Editing a nanobody against a bacterial STAS domain-containing protein

The target is a bacterial STAS domain-containing protein, or possibly one domain of it: MPKVEVRISGAPEKEKIQSKLAFSAIVKGDVIIQSRLESDATLNDHLVWLWGMLKNERRFLKTLQAEGARISCHCTTSKREIHLLPNAAEMIHLLGIELIIETKSSS

The starting binder is a nanobody: QVQLQESGGGLVQAGGSLRLSCKASGITISGYLSTWYRQAPGKERELVALIKFRKRTPTVDSVKGRFTISRDNVQNTVYLEMNNLKPEDTAVYYCNADEGPDEPDYWGQGTQVTVSS

Predicted structure:
């Protein structure tokens, strides 16, 4: 059950960013856009959702990065095998952000 | 001359059902990522359902089990089947066809869905 979100760290004026980005929240100093898809959606489904919500904000995201923000798409999963389909990879590329996959310890 | 034309919206009582249609012309809809968005007055536009080449048709949690997206390749049409409608589902519904991130996408003009209590 992956949890997938975009995290914007290190940006000034977080409240202004939150007001511009739909379905965002400030959590522990970061601006977060969490995928609102159902919990059994795949990583690729979540990435398509985030693309759909952010594709018109690409220039704004680049501006934040030029100002020093770190922007990543963060996936938390316990899955041993991670499938990234070509169209989802292209979406992350065109958003211009990292995809970070955090695997939980399964010992 | 790509056109997406939504239809099937209207006024319905809570608990009722509607089926929205998005008929495409100028493109072959099966080659596109098809999505439905909705925007209620004063709210942000929300992607609520998507269909891809694979069989999965995910929806947002708030409509899970009530809304189903589907596609008819012969009719070149994407559908949104909405059941057990609630006043909170009141919005303008738009279809979108997206060939890929680096290509233009296409939007319909929207169809109003109004759910009365």
């Amino acid at each position: 059950m992956p949890k997938v979100e975009v995290r914007i760290s290190g940006a000034p004026e977080k409240e202004k960013i939150q007001s511009k980005l739909a379905f965002s929240a400030i959590v522990k100093g970061d601006v977060i856009i969490q995928s609102r898809l159902e919990s059994d959606a795949t990583l690729n489904d979540h990435l398509v959702w985030l693309w759909g919500m952010l594709k018109n904000e690409r220039r704004f995201l680049k501006t934040l990065q030029a100002e020093g923000a770190r922007i990543s798409c963060h996936c938390t999963t316990s899955k041993r095998e991670i499938h990234l389909l070509p169209n989802a990879a292209e979406m992350i590329h065109l958003l211009g952000i990292e995809l970070i996959i955090e695997t939980k310890s399964s010992s | 001359q790509v056109q997406l034309q939504e239809s099937g919206g209207g006024l319905v009582q809570a608990g009722g059902s509607l089926r929205l249609s998005c008929k495409a012309s100028g493109i072959t809809i099966s080659g596109y990522l098809s999505t439905w968005y909705r925007q209620a007055p004063g709210k942000e536009r929300e992607l609520v359902a998507l269909i891809k080449f694979r069989k999965r048709t995910p929806t947002v949690d708030s409509v899970k089990g009530r809304f189903t997206i589907s596609r008819d390749n012969v009719q070149n049409t994407v559908y949104l089947e909405m059941n057990n409608l609630k006043p909170e589902d009141t919005a303008v519904y738009y279809c979108n066809a997206d060939e890929g991130p680096d290509e233009p996408d296409y939007w319909g003009q929207g169809t109003q869905v109004t759910v009365s209590s």

The site spans target helices carrying Asp45, Val48, Trp49, Trp51, Glu90 and Met91, and loops carrying Glu38 and Lys55. The nanobody's CDR2 loop lies along target Glu38 and Asp45, its framework meets Trp49, and its CDR3 loop covers a largely hydrophobic patch around Trp51. All structures and binding effects here come from computation rather than measurement.

Each variant is compared with the parent sequence, the best design so far. Edited residues always belong to the binder, and numbering is sequential along each chain.

1. What does Pro58→Lys + Asn96→Glu do? Pro58 in CDR2 rests against target Asp45, while Asn96 in CDR3 grazes target Lys55. Result: The pair is predicted to weaken binding greatly. No reliable bound structure emerges, so the cause is unclear.

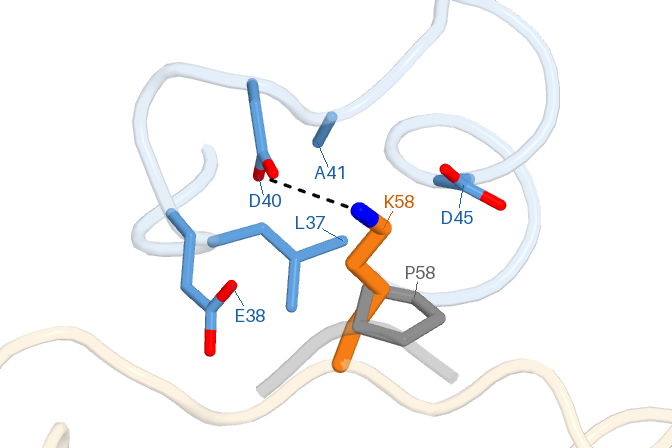
Pro58→Lys near target Glu38 and Asp45, with the old side chain gray, the new one orange and target residues blue. Each close-up shows one of several predicted models, with close polar atoms joined by dashes; only those that persist from model to model count as bonds in the text.

2. How does Leu33→Ile fare? Leu33 in CDR1 sits against target Val48. Result: It is predicted to diminish binding. The binder's placement becomes uncertain; perhaps isoleucine, branching nearer the backbone, fits less well despite its similar chemistry.

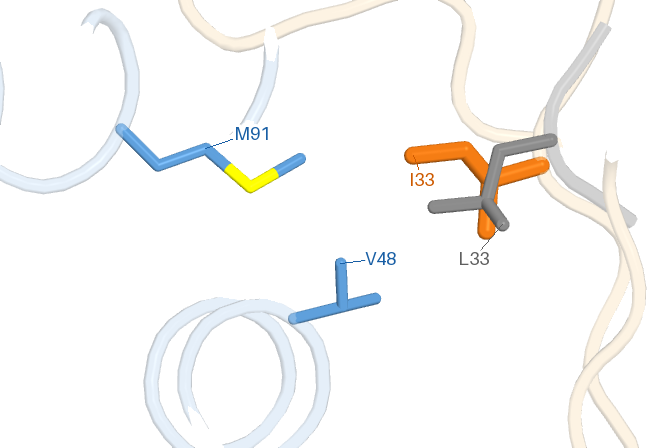
Leu33→Ile near target Val48 and Met91.

3. What about Pro58→Ser + Pro101→Met? Pro58 meets target Asp45, and Pro101 in CDR3 nestles among target Trp51, Glu90, Met91 and Leu94. Result: This is predicted to be very harmful. The complex cannot be modelled reliably, possibly because losing both prolines loosens the loops.

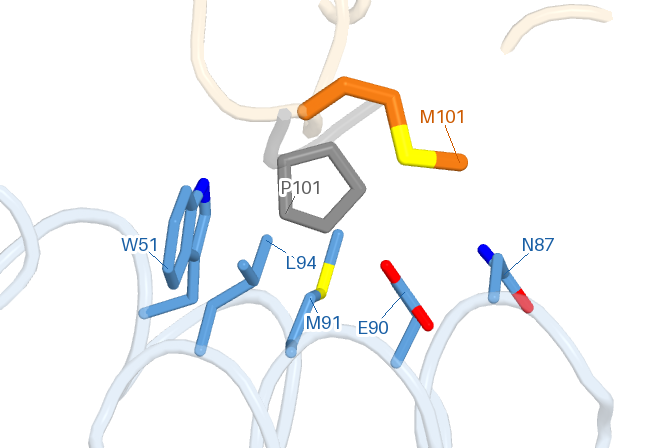
Pro101→Met among target Trp51, Met91 and Leu94.

4. What follows from Thr59→Arg + Pro101→Phe? Thr59 in CDR2 hydrogen-bonds to target Glu38 through backbone and side chain; Pro101 covers the target's Trp51 patch. Result: The edits are predicted to diminish binding sharply. No dependable structure shows which larger residue is responsible.

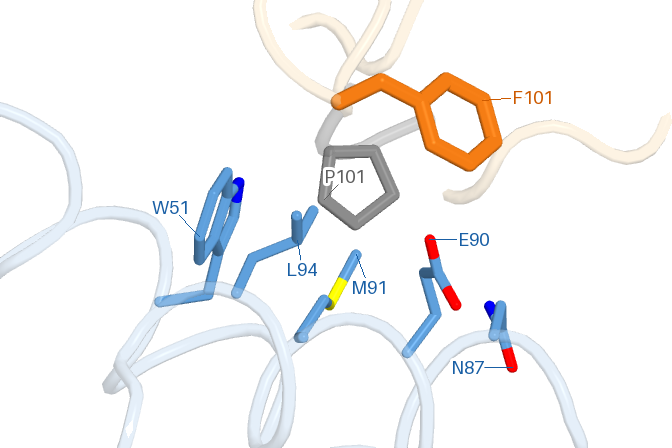
Pro101→Phe among target Trp51, Glu90 and Met91.

5. How does Pro58→Ser + Pro101→Ile compare? These prolines contact target Asp45 and the Trp51 patch, respectively. Result: The variant is predicted to weaken binding greatly. Its placement is uncertain, and with Ser58 present, isoleucine's own effect cannot be read.

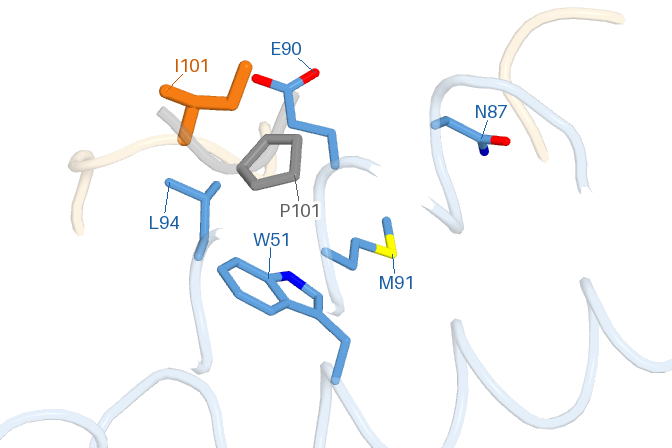
Pro101→Ile beside target Trp51, Met91 and Leu94.

6. What does Lys52→Tyr change? Lys52 in CDR2 has no consistent target partner. Result: The edit is predicted to be harmless, with no clear gain, and is not kept. Tyr52 hydrogen-bonds to target Asp45 and touches Val48. Losses elsewhere may offset this, including binder Glu46's salt bridge to target Arg36 and binder Leu47's hydrogen bond to target Trp49.

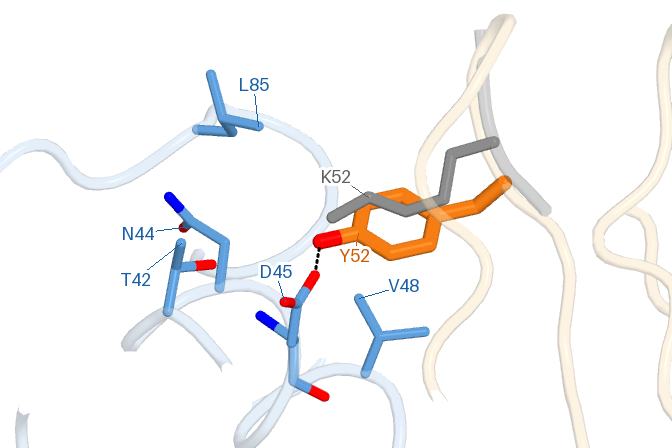
Lys52→Tyr near target Asp45 and Val48.

7. What happens with Leu50→Pro + Asn96→Leu? Leu50 in CDR2 leans on target Val48, and Asn96 brushes target Lys55. Result: Together they are predicted to be very harmful. No trustworthy complex emerges. Proline might distort the strand at position 50, though neither edit is isolated.

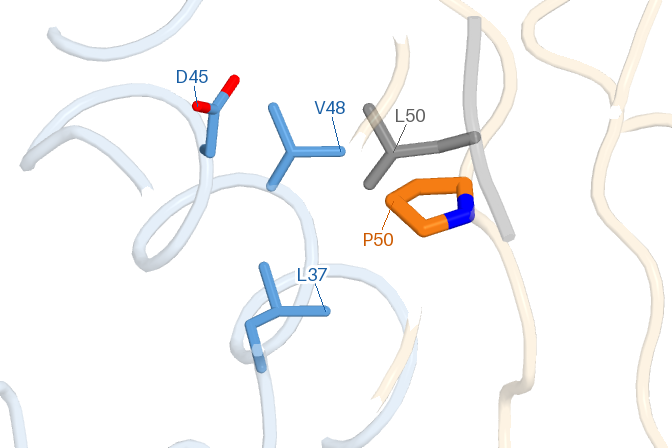
Leu50→Pro near target Leu37, Asp45 and Val48.

8. And Pro58→Lys + Asn96→Trp? Pro58 contacts target Asp45, while Asn96 only just reaches target Lys55. Result: This pairing is predicted to diminish binding severely. The contacts cannot be established; Lys58, shared with variant 1, is a plausible but unproven cause.

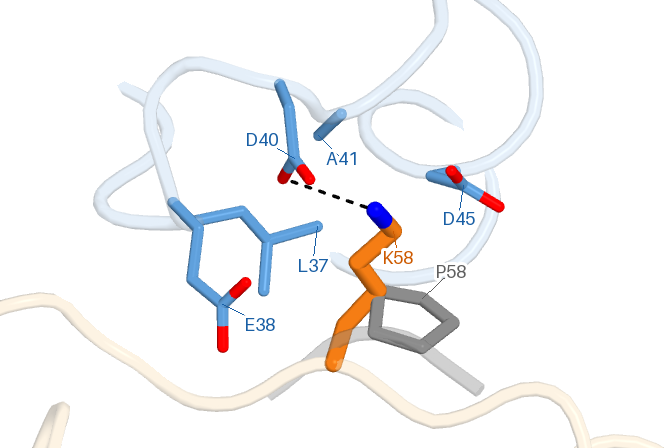
Pro58→Lys beside target Glu38, Asp40 and Asp45.

9. Where does Lys52→Tyr + Pro58→Ser lead? Lys52 lacks a lasting contact, and Pro58 lies against target Asp45. Result: The combination is predicted to weaken binding. Its geometry is uncertain, but since Tyr52 alone makes little difference, suspicion falls on serine.

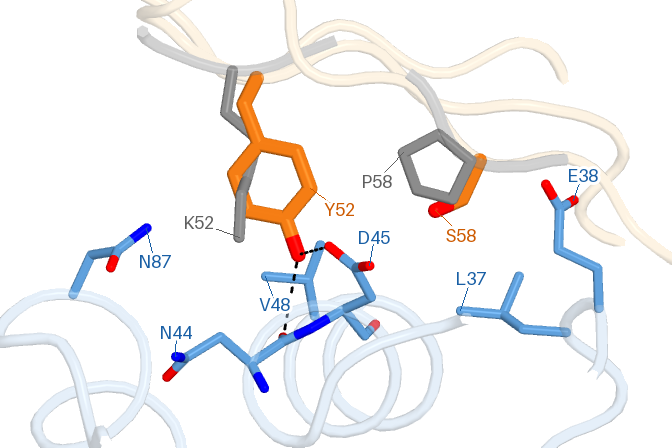
Lys52→Tyr + Pro58→Ser near target Glu38, Asp45 and Val48.

10. What comes of Arg54→Tyr + Pro58→Thr? In CDR2, Arg54 skims target Leu85 and Pro58 meets target Asp45. Result: These edits are predicted to be highly harmful. No reliable contacts are available to explain why.

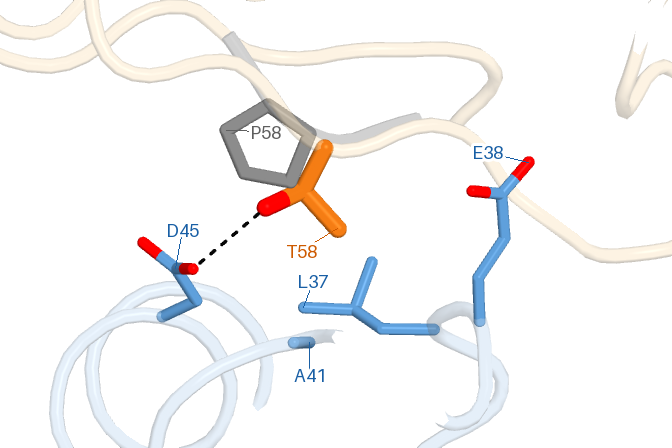
Pro58→Thr near target Leu37, Glu38 and Asp45.

11. How does Pro101→Val + Asp105→Gly fare? Pro101 occupies the target's Trp51 patch, and Asp105 in CDR3 forms a salt bridge with target Lys55. Result: The pair is predicted to weaken binding markedly. The bound arrangement is unresolved; losing either the ring or the charge pair could contribute.

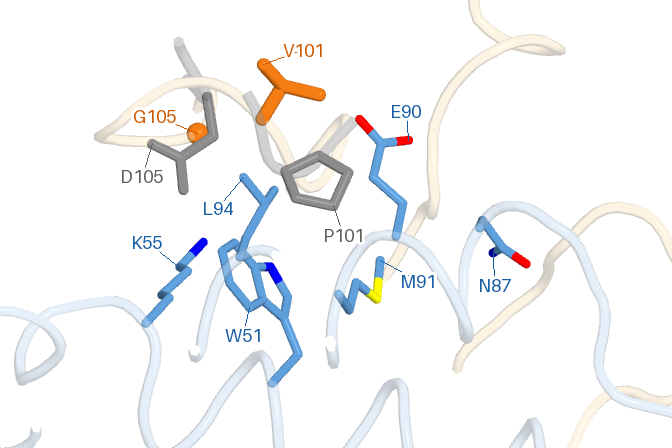
Pro101→Val + Asp105→Gly near target Trp51, Lys55 and Met91.

12. What does Asp98→Met do? Asp98 in CDR3 hydrogen-bonds to target Trp51 and forms a salt bridge with target Lys55. Result: It is predicted to strengthen binding greatly, and this variant becomes the parent sequence. Met98 lightly touches target Trp51 and Met91. Binder Pro101 gains contact with target Asn87, while binder Tyr37 loses its hydrogen bond to target Gly52. These modest changes hardly explain the gain; stripping water from aspartate beside a hydrophobic patch may cost more than its bonds repay.

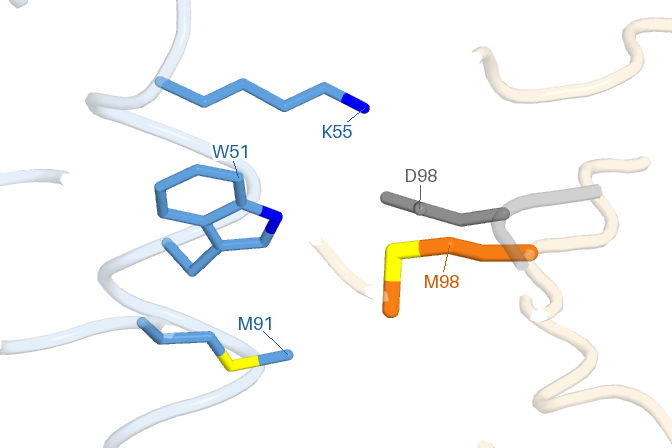
Asp98→Met near target Trp51, Lys55 and Met91.

13. What about Lys52→Tyr + Pro58→Ala? Lys52 now grazes target Asn87, and Pro58 contacts target Glu38 and Asp45. Result: The pair is predicted to boost binding, and both edits join the parent sequence. Tyr52 hydrogen-bonds to the backbone and side chain of target Asp45 and rests on Val48, while Ala58 stays against Asp45. Compact alanine may let the loop settle around tyrosine's bonds, but neither edit earns sole credit.

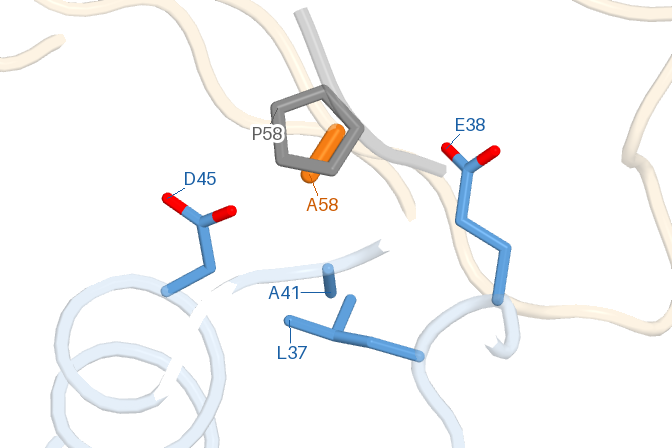
Pro58→Ala beside target Glu38 and Asp45.

14. What happens with Pro101→Arg? Pro101 sits among target Trp51, Asn87, Glu90, Met91 and Leu94. Result: Arginine is predicted to diminish binding. It only skims target Trp51, Glu90 and Leu94. New polar contacts elsewhere, including a salt bridge from binder Asp102 to target Arg58, apparently cannot replace proline's close fit.

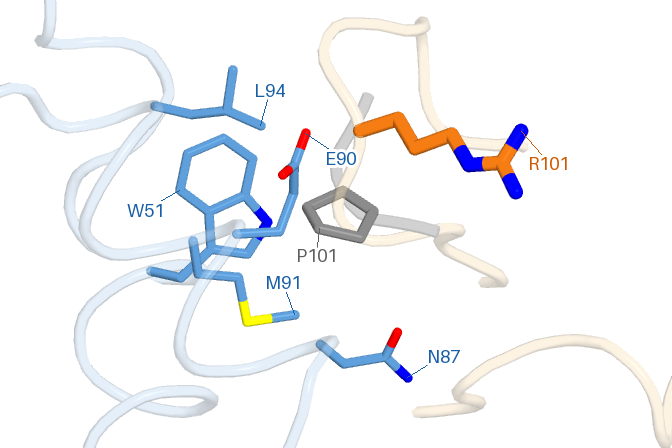
Pro101→Arg among target Trp51, Glu90 and Leu94.

15. How does Glu99→Val + Gly100→Ile play out? Both CDR3 residues lightly touch target Asn87. Result: The variant is predicted to be harmful. Val99 finds no regular partner, and Ile100 settles against target Asn87 as binder Pro101 loses that contact, suggesting an unfavorable loop shift.

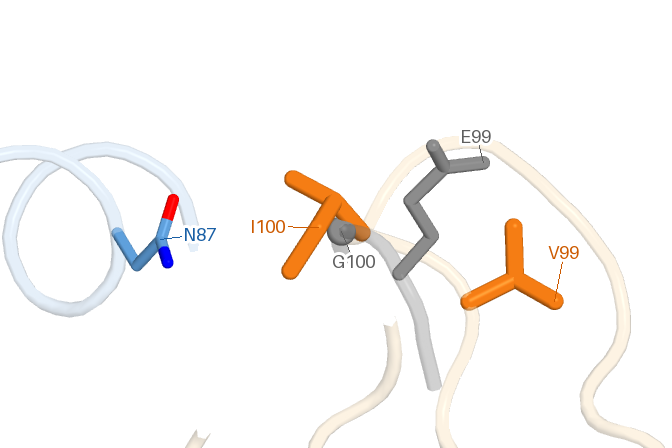
Glu99→Val + Gly100→Ile near target Asn87.

16. What does Gly100→Ile do alone? The glycine makes glancing contact with target Asn87. Result: It is predicted to leave binding about the same and is not kept. Ile100 makes no lasting contact, and binder Asp102 replaces Pro101 against target Leu94. The previous penalty therefore probably involves Val99, alone or in combination.

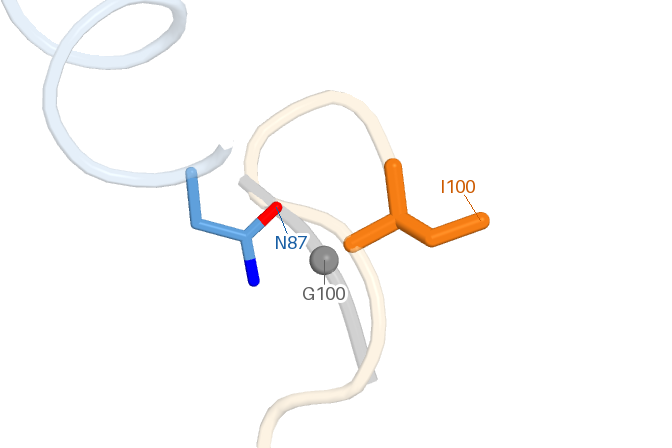
Gly100→Ile beside target Asn87.

17. What follows from Phe53→Pro + Asp102→Ser? Phe53 in CDR2 has no consistent target contact, while Asp102 in CDR3 lies against the likewise negative target Glu90. Result: The edits are predicted to be helpful, and both enter the parent sequence. Ser102 hydrogen-bonds to target Glu90, and Pro53 finds no steady partner. Relief of repulsion is a likely reason, although proline may also help shape CDR2.

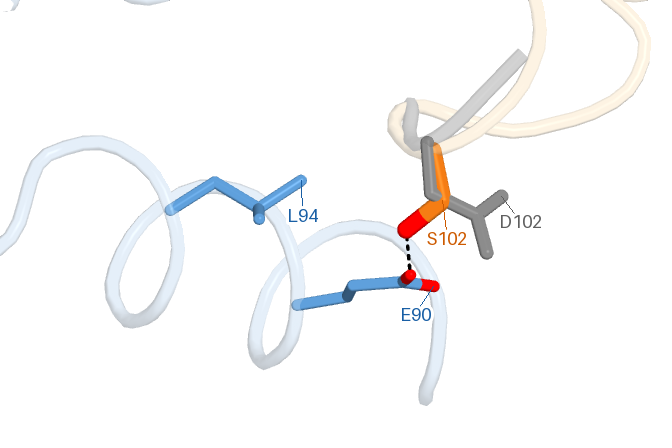
Asp102→Ser near target Glu90 and Leu94.

18. How does Leu33→Pro + Pro101→Met compare? Leu33 touches target Val48, and Pro101 covers the target's Trp51 patch. Result: This is predicted to weaken binding greatly. Both new residues keep the same partners, so their contacts do not explain it. Despite framework gains, binder Met98 loses target Met91 and binder Ser102 loses its bond to target Glu90, hinting at altered loop geometry.

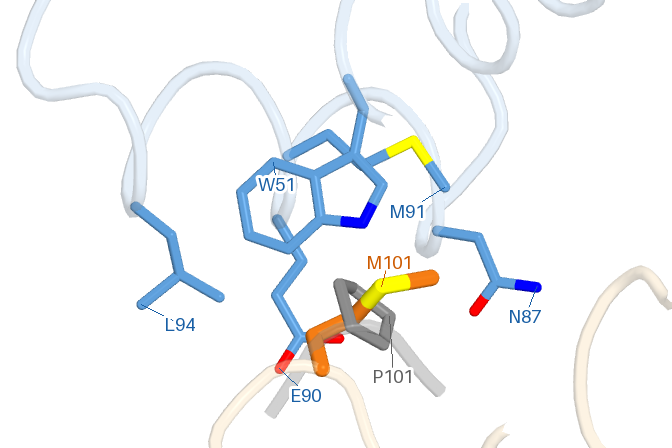
Pro101→Met among target Trp51, Glu90 and Met91.

19. What comes of Ala58→Asp + Pro101→Leu? Ala58 rests on target Asp45, and Pro101 on the target's Trp51 patch. Result: The pair is predicted to be very harmful. No reliable complex emerges; repulsion from target Asp45 and loss of the proline ring are both plausible causes.

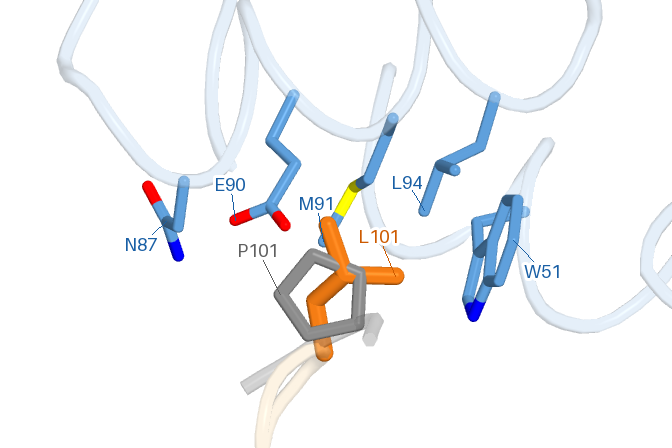
Pro101→Leu among target Trp51, Met91 and Leu94.

The best design is variant 17, carrying Lys52→Tyr + Phe53→Pro + Pro58→Ala + Asp98→Met + Asp102→Ser. Its interface is modelled with confidence, and the edits together are predicted to strengthen binding greatly over the start.

Its sequence is: QVQLQESGGGLVQAGGSLRLSCKASGITISGYLSTWYRQAPGKERELVALIYPRKRTATVDSVKGRFTISRDNVQNTVYLEMNNLKPEDTAVYYCNAMEGPSEPDYWGQGTQVTVSS

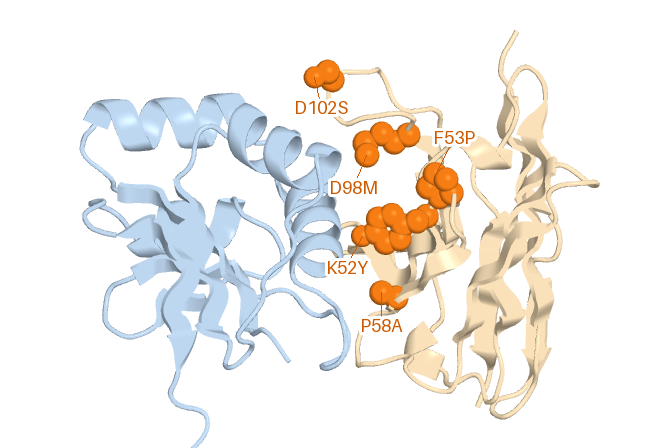
The final complex, with the target pale blue, the binder pale orange and side chains that differ from the start as orange spheres.

What does this target want? Around its Trp51 and Met91 patch, the predictions favor nonpolar methionine over aspartate at binder position 98, and proline at 101. Every variant replacing that proline fares worse, though only arginine is tested alone. Nearby, the favored design offers target Glu90 a neutral hydrogen-bond partner, Ser102, and pairs target Lys55 with acidic Asp105.

At target Asp45, the predictions favor binder Tyr52 together with small Ala58, alongside Arg56's salt bridge. Binder Thr59 and Asp61 hydrogen-bond to the target's Arg36–Glu38 loop, while binder Leu33, Leu50 and Leu47 provide hydrophobic cover for target Val48 and Trp49.

The predictions argue against replacing binder Leu33, even with isoleucine. More tentatively, since the evidence comes from paired edits, they disfavor an acid facing target Glu90, polar or charged residues at binder position 58, proline at 50 and valine at 99.